# Binder replacements against uracil-DNA glycosylase

The target is uracil-DNA glycosylase from Thermobifida fusca.

Target sequence: MVSAMPRPLHEIMESGWAEALEPVADRIAQMGDFLRQEVAEGRTYLPAGENVLRAFQQPFDQVRVLLVGQDPYPTPGHAVGLSFSVSPEVRRLPGSLRNIFLEYTQDLGYPMPSSGDLTPWAERGVLLLNRVLTVTPRKPGSHRGKGWEAVTDQAIRALAARGKPLVAILWGRDARSLRPLMPDVPCVESAHPSPMSAHHGFFGSRPFSRANALLEQQGAEPMDWRLP

Starting binder sequence: DYSDLTEEDFDVLRGWVELFWIEQNISITFRDLEDDVFRRRFDRKMRAFFRWLRENYPDDEDLRRFLR

All structures and binding effects here are computed rather than measured, and may be mistaken.

1. What does F42->M + Y57->W in the binder do to predicted affinity? Result: Raises it. Binder position 42 gives up its contact with target H199, while position 57 trades a hydrogen bond to the backbone of target R138 for packing against R138 and K139. This variant alone cannot show which replacement helps. It becomes the reference, the best design so far and the basis for further replacements.

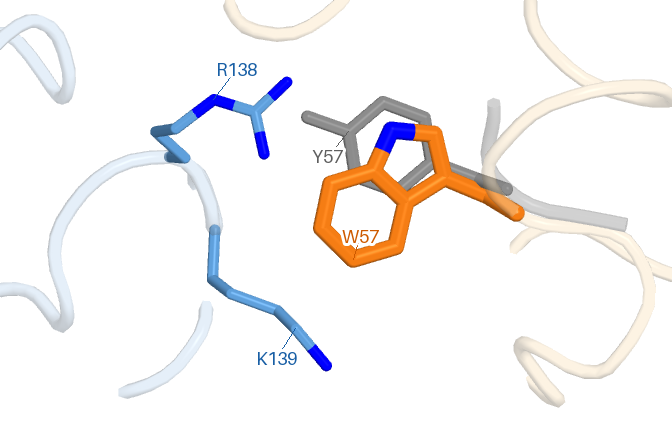
Y57->W near target R138 and K139, with the old side chain gray, the new one orange and target residues blue. Dashes in these pictures mark polar contacts in a single prediction; the text follows the consensus of the predictions, so the two can differ.

2. Would W16->Y + D62->R make the binder worse or better at binding the target? Result: Neither, as predicted binding is about the same. The smaller ring at 16 keeps target P140 but loses K139. Binder R62 reaches the backbone of target P140 with a hydrogen bond and rests against G141, where aspartate had no lasting contact. The gain and loss may cancel, or both may matter little. The reference stays.

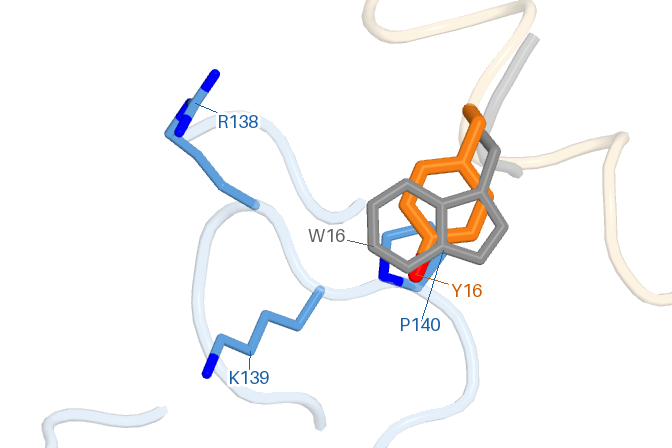
W16->Y beside target R138, K139 and P140.

3. Does R14->F + W16->Y + W57->Y + D62->R improve complementarity at the interface? Result: Yes, predicted binding improves. Position 14 loses its hydrogen bond to target Q70, but the new ring keeps H192 and S194 and extends to M196 and S197. Binder Y57 regains its bond to the target R138 backbone, and binder Y16 and R62 sit much as in variant 2. Since that pair made little difference there, broader packing at 14 is a plausible cause. This becomes the reference.

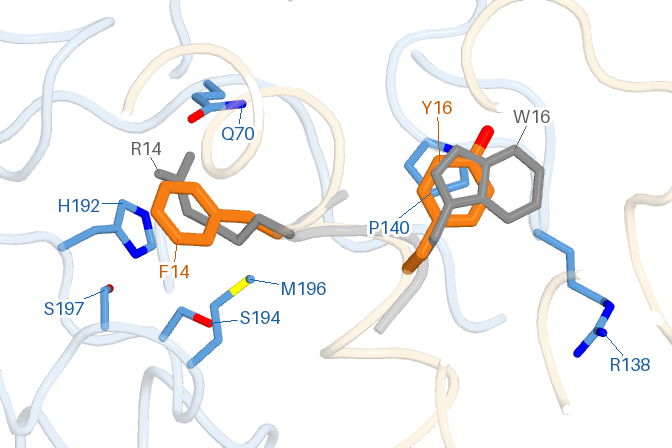
R14->F + W16->Y, with target residues including Q70, P140, H192 and M196.

4. Is predicted binding lower or higher after D11->Y + Y16->L? Result: Much lower. Binder L16 still touches target P140. Tyrosine at 11 finds new neighbors in target D71, G141 and R144, but gives up the salt bridge to R173. Binder E7 also loses its bridge to target R176. Added bulk may be a poor substitute for charge pairing here, though the replacements are not tested separately. Neither is kept.

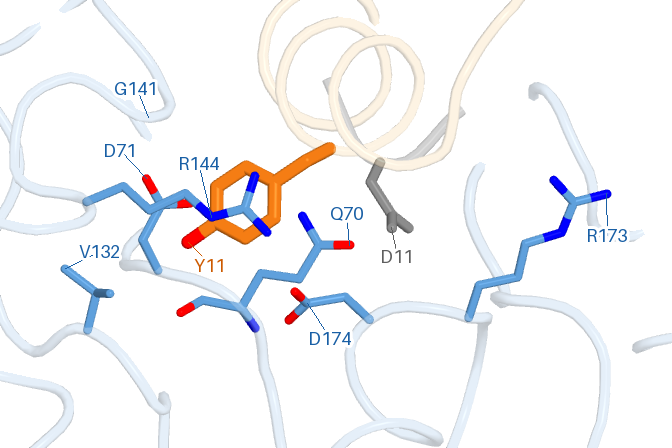
D11->Y among target Q70, D71, R144, R173 and D174.

5. What does R31->A do to predicted affinity? Result: Reduces it. The arginine hydrogen-bonds to the backbone of target L102 and lies against F203. Alanine makes neither contact, presumably because it lacks both the reach and a side-chain donor. The reference keeps R31.

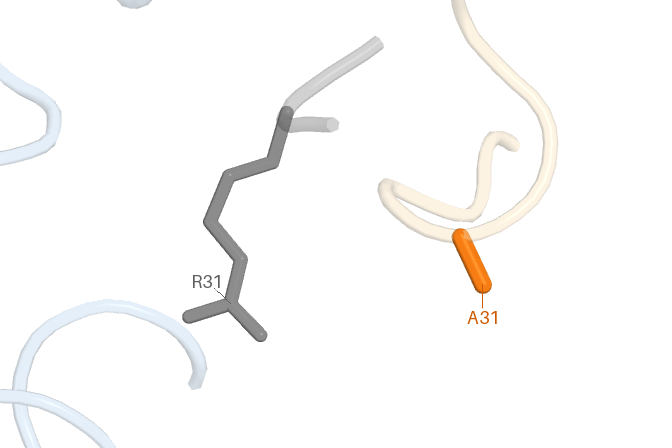
R31->A, with the old binder laid onto the new pose and no target residue near enough to draw.

6. Would N25->G make binding worse or better? Result: Neither, according to the prediction. Asparagine hydrogen-bonds to target R92 and leans against it, whereas glycine only grazes it. That bond may be dispensable, or a new salt bridge between binder R31 and target E103 may compensate. The reference is unchanged.

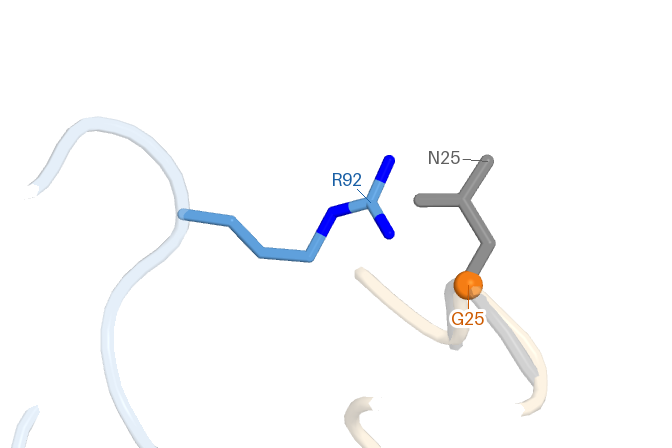
N25->G next to target R92.

7. Does G15->Y + V17->F + R31->L + M42->F improve the fit to the target? Result: No, modelled binding worsens. Binder Y15 adds hydrogen bonds to target Q70, D71 and R144. The ring at 17 keeps target P195 and M196, and the ring at 42 meets M196 too. However, position 31 loses its bond to target L102 and its contact with F203, and binder D11 loses its bonds to target Q70 and D174. These losses may outweigh the gains, but no single replacement can be blamed. The reference stays.

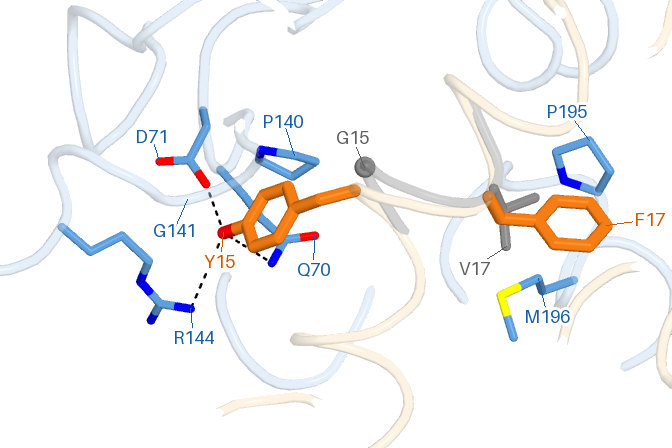
G15->Y + V17->F near target Q70, D71, R144, P195 and M196.

8. Is computed binding lower or higher after F10->V + F14->L + S27->Y + Y57->E? Result: Far lower. Position 10 lets go of target M196 and S197, position 14 retains only M196, and position 57 loses its bond to target R138. Binder Y27 gains a hydrogen bond to target R92, but the binder shifts, and its E7 and D11 lose their bridges to target R176 and R173. Removing several aromatic rings together probably unseats it. Nothing is carried forward.

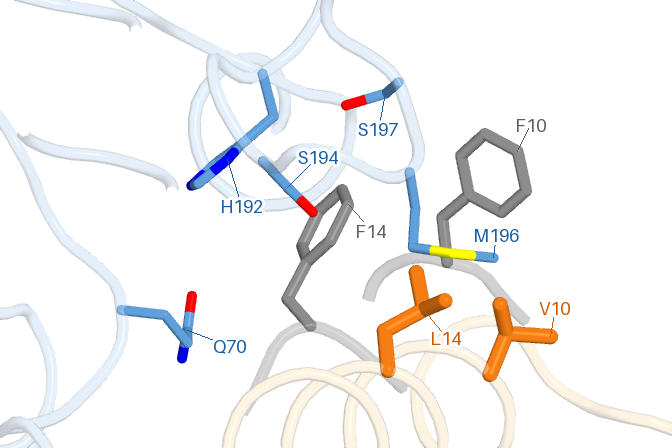
F14->L + F10->V with target Q70, H192, S194, M196 and S197.

9. What does I22->N + R62->L do to expected affinity? Result: Reduces it greatly. Position 22 exchanges packing against target H78 and a backbone hydrogen bond to R92 for a bond to T75. Position 62 loses target P140 and G141, and the binder moves. Since earlier designs manage without a contact at 62, the small polar residue at 22 is the likelier cause, though this is not isolated. The reference stays.

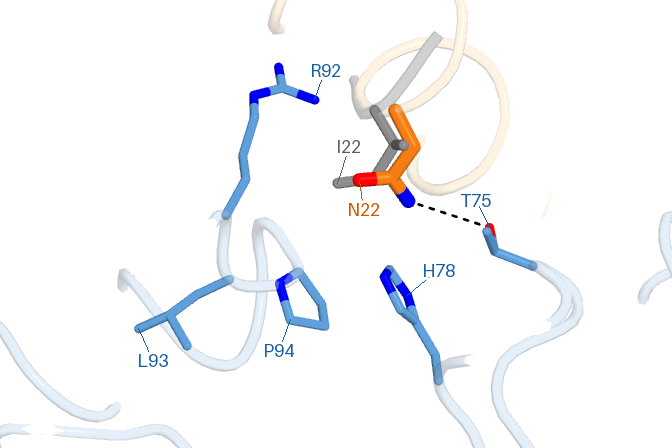
I22->N among target T75, H78, R92, L93 and P94.

10. Would E8->Y make predicted binding worse or better? Result: Worse. Tyrosine still lies against target R173 but cannot form glutamate's salt bridge, and binder D11 loses its backbone bond to target Q70. This suggests that charge matters beside R173, beyond simple contact. The reference keeps E8.

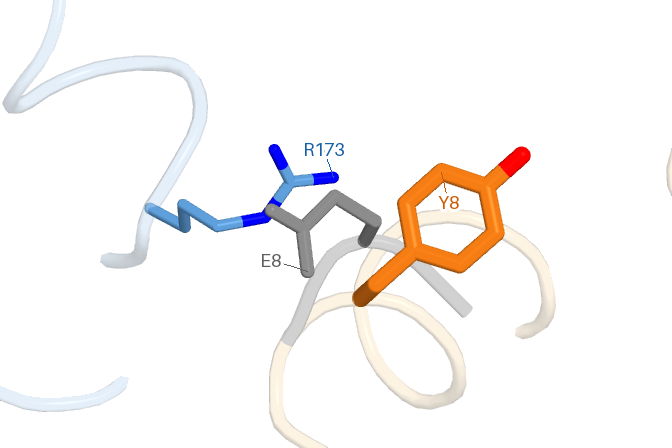
E8->Y beside target R173.

11. Does F14->R improve complementarity at the interface? Result: No, predicted binding worsens. Arginine hydrogen-bonds to target Q70 and H192 but leaves M196 and S197, and binder D11 loses its bridge to target R173. This lone reversal supports a role for binder F14 in variant 3: a broad nonpolar ring seems to suit the site better than a charged group that is costly to bury. F14 stays.

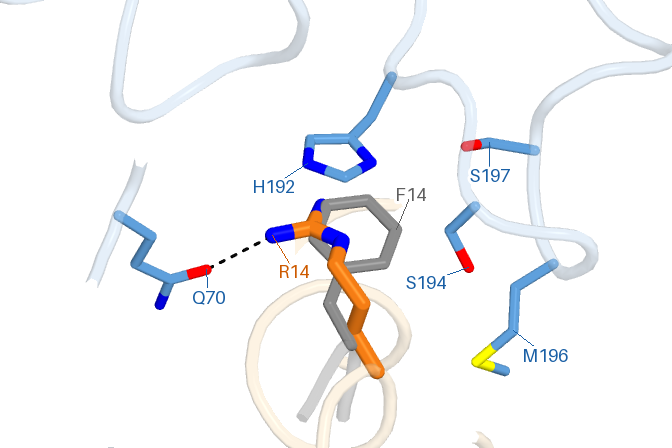
F14->R with target Q70, H192, S194, M196 and S197.

12. Is predicted binding lower or higher after I22->F? Result: Slightly higher. Phenylalanine preserves the contact with target H78 and the backbone bond to R92, and adds packing against T75 and R92. The larger ring probably covers this surface a little more fully. This becomes the reference.

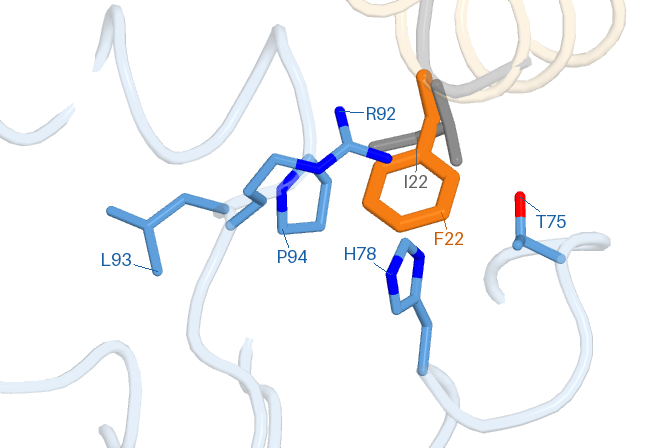
I22->F among target T75, H78, R92, L93 and P94.

13. What does D11->E + F14->S + W21->E + F22->Y do to modelled affinity? Result: Reduces it. Binder E11 keeps the charge but loses the salt bridge to target R173. Serine at 14 bonds to target Q70 while forfeiting the ring's packing. Position 21 gains a bridge to target R98, and position 22 loses its contacts with target R92. The lost packing at 14 fits variant 11, but any of the replacements could contribute. None is kept.

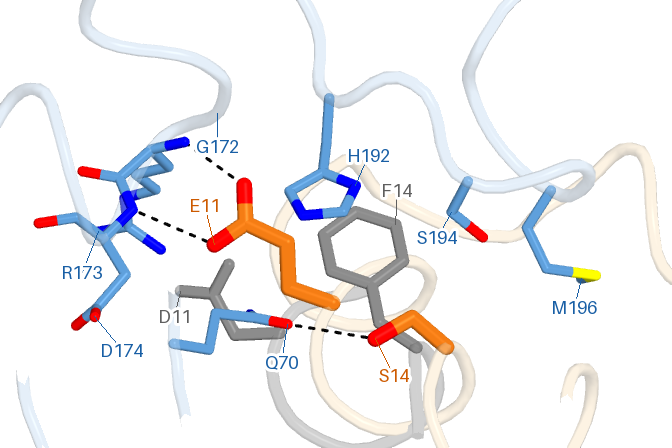
D11->E + F14->S near target Q70, R173, D174, H192 and M196.

14. Would M42->F make predicted binding worse or better? Result: Worse. Both side chains touch target M196, so the direct contacts do not explain the difference. Elsewhere, binder W21 gains packing, while binder Y2 and D11 lose hydrogen bonds to target M196 and Q70, respectively. Flexible methionine may be easier to accommodate, which would also fit variant 1. The reference keeps M42.

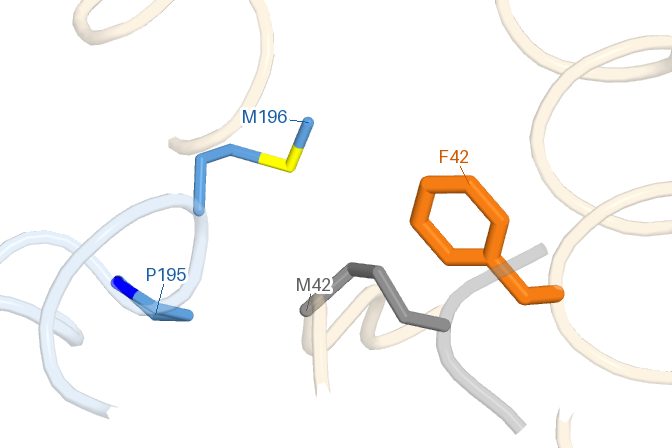
M42->F beside target P195 and M196.

The best design is variant 12, predicted to bind far better than the start. It carries R14->F + W16->Y + I22->F + F42->M + D62->R.

Final binder sequence: DYSDLTEEDFDVLFGYVELFWFEQNISITFRDLEDDVFRRRMDRKMRAFFRWLRENYPDDERLRRFLR

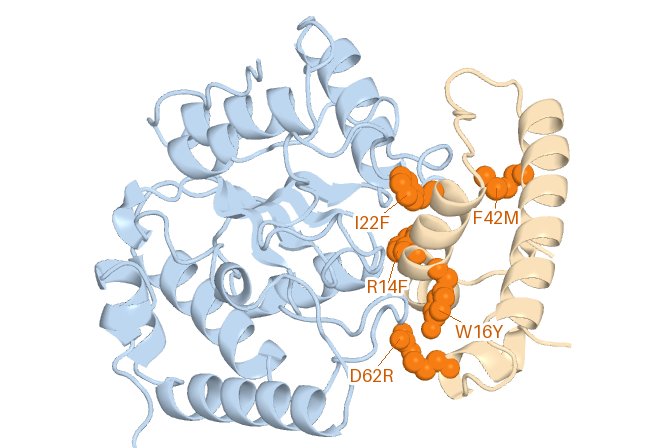
The final complex, with the target pale blue, the binder pale orange and side chains that differ from the start as orange spheres.

The predictions favor a binder whose first helix combines nonpolar packing with acidic side chains. Phenylalanine suits binder position 14, against target H192, S194, M196 and S197, and is slightly preferred to isoleucine at 22, against target T75, H78 and R92. Binder E7, E8 and D11 pair with target R176 and R173, although only E8 is tested alone. Beyond that helix, the predictions favor arginine at 31, reaching target L102 and F203, and methionine over phenylalanine at 42. Binder N25 tolerates glycine, while the separate contributions of F10, Y16, Y57 and R62 remain uncertain.

The changes to avoid are trading the acids at binder positions 8 and 11 for tyrosine, shortening R31, removing the rings at 10 and 14, and putting a small polar residue at 22, with the caution that the evidence at 10 and 11, and for that polar residue, comes from combined replacements. New hydrogen bonds or extra bulk are generally not predicted to help when they cost existing packing or salt bridges.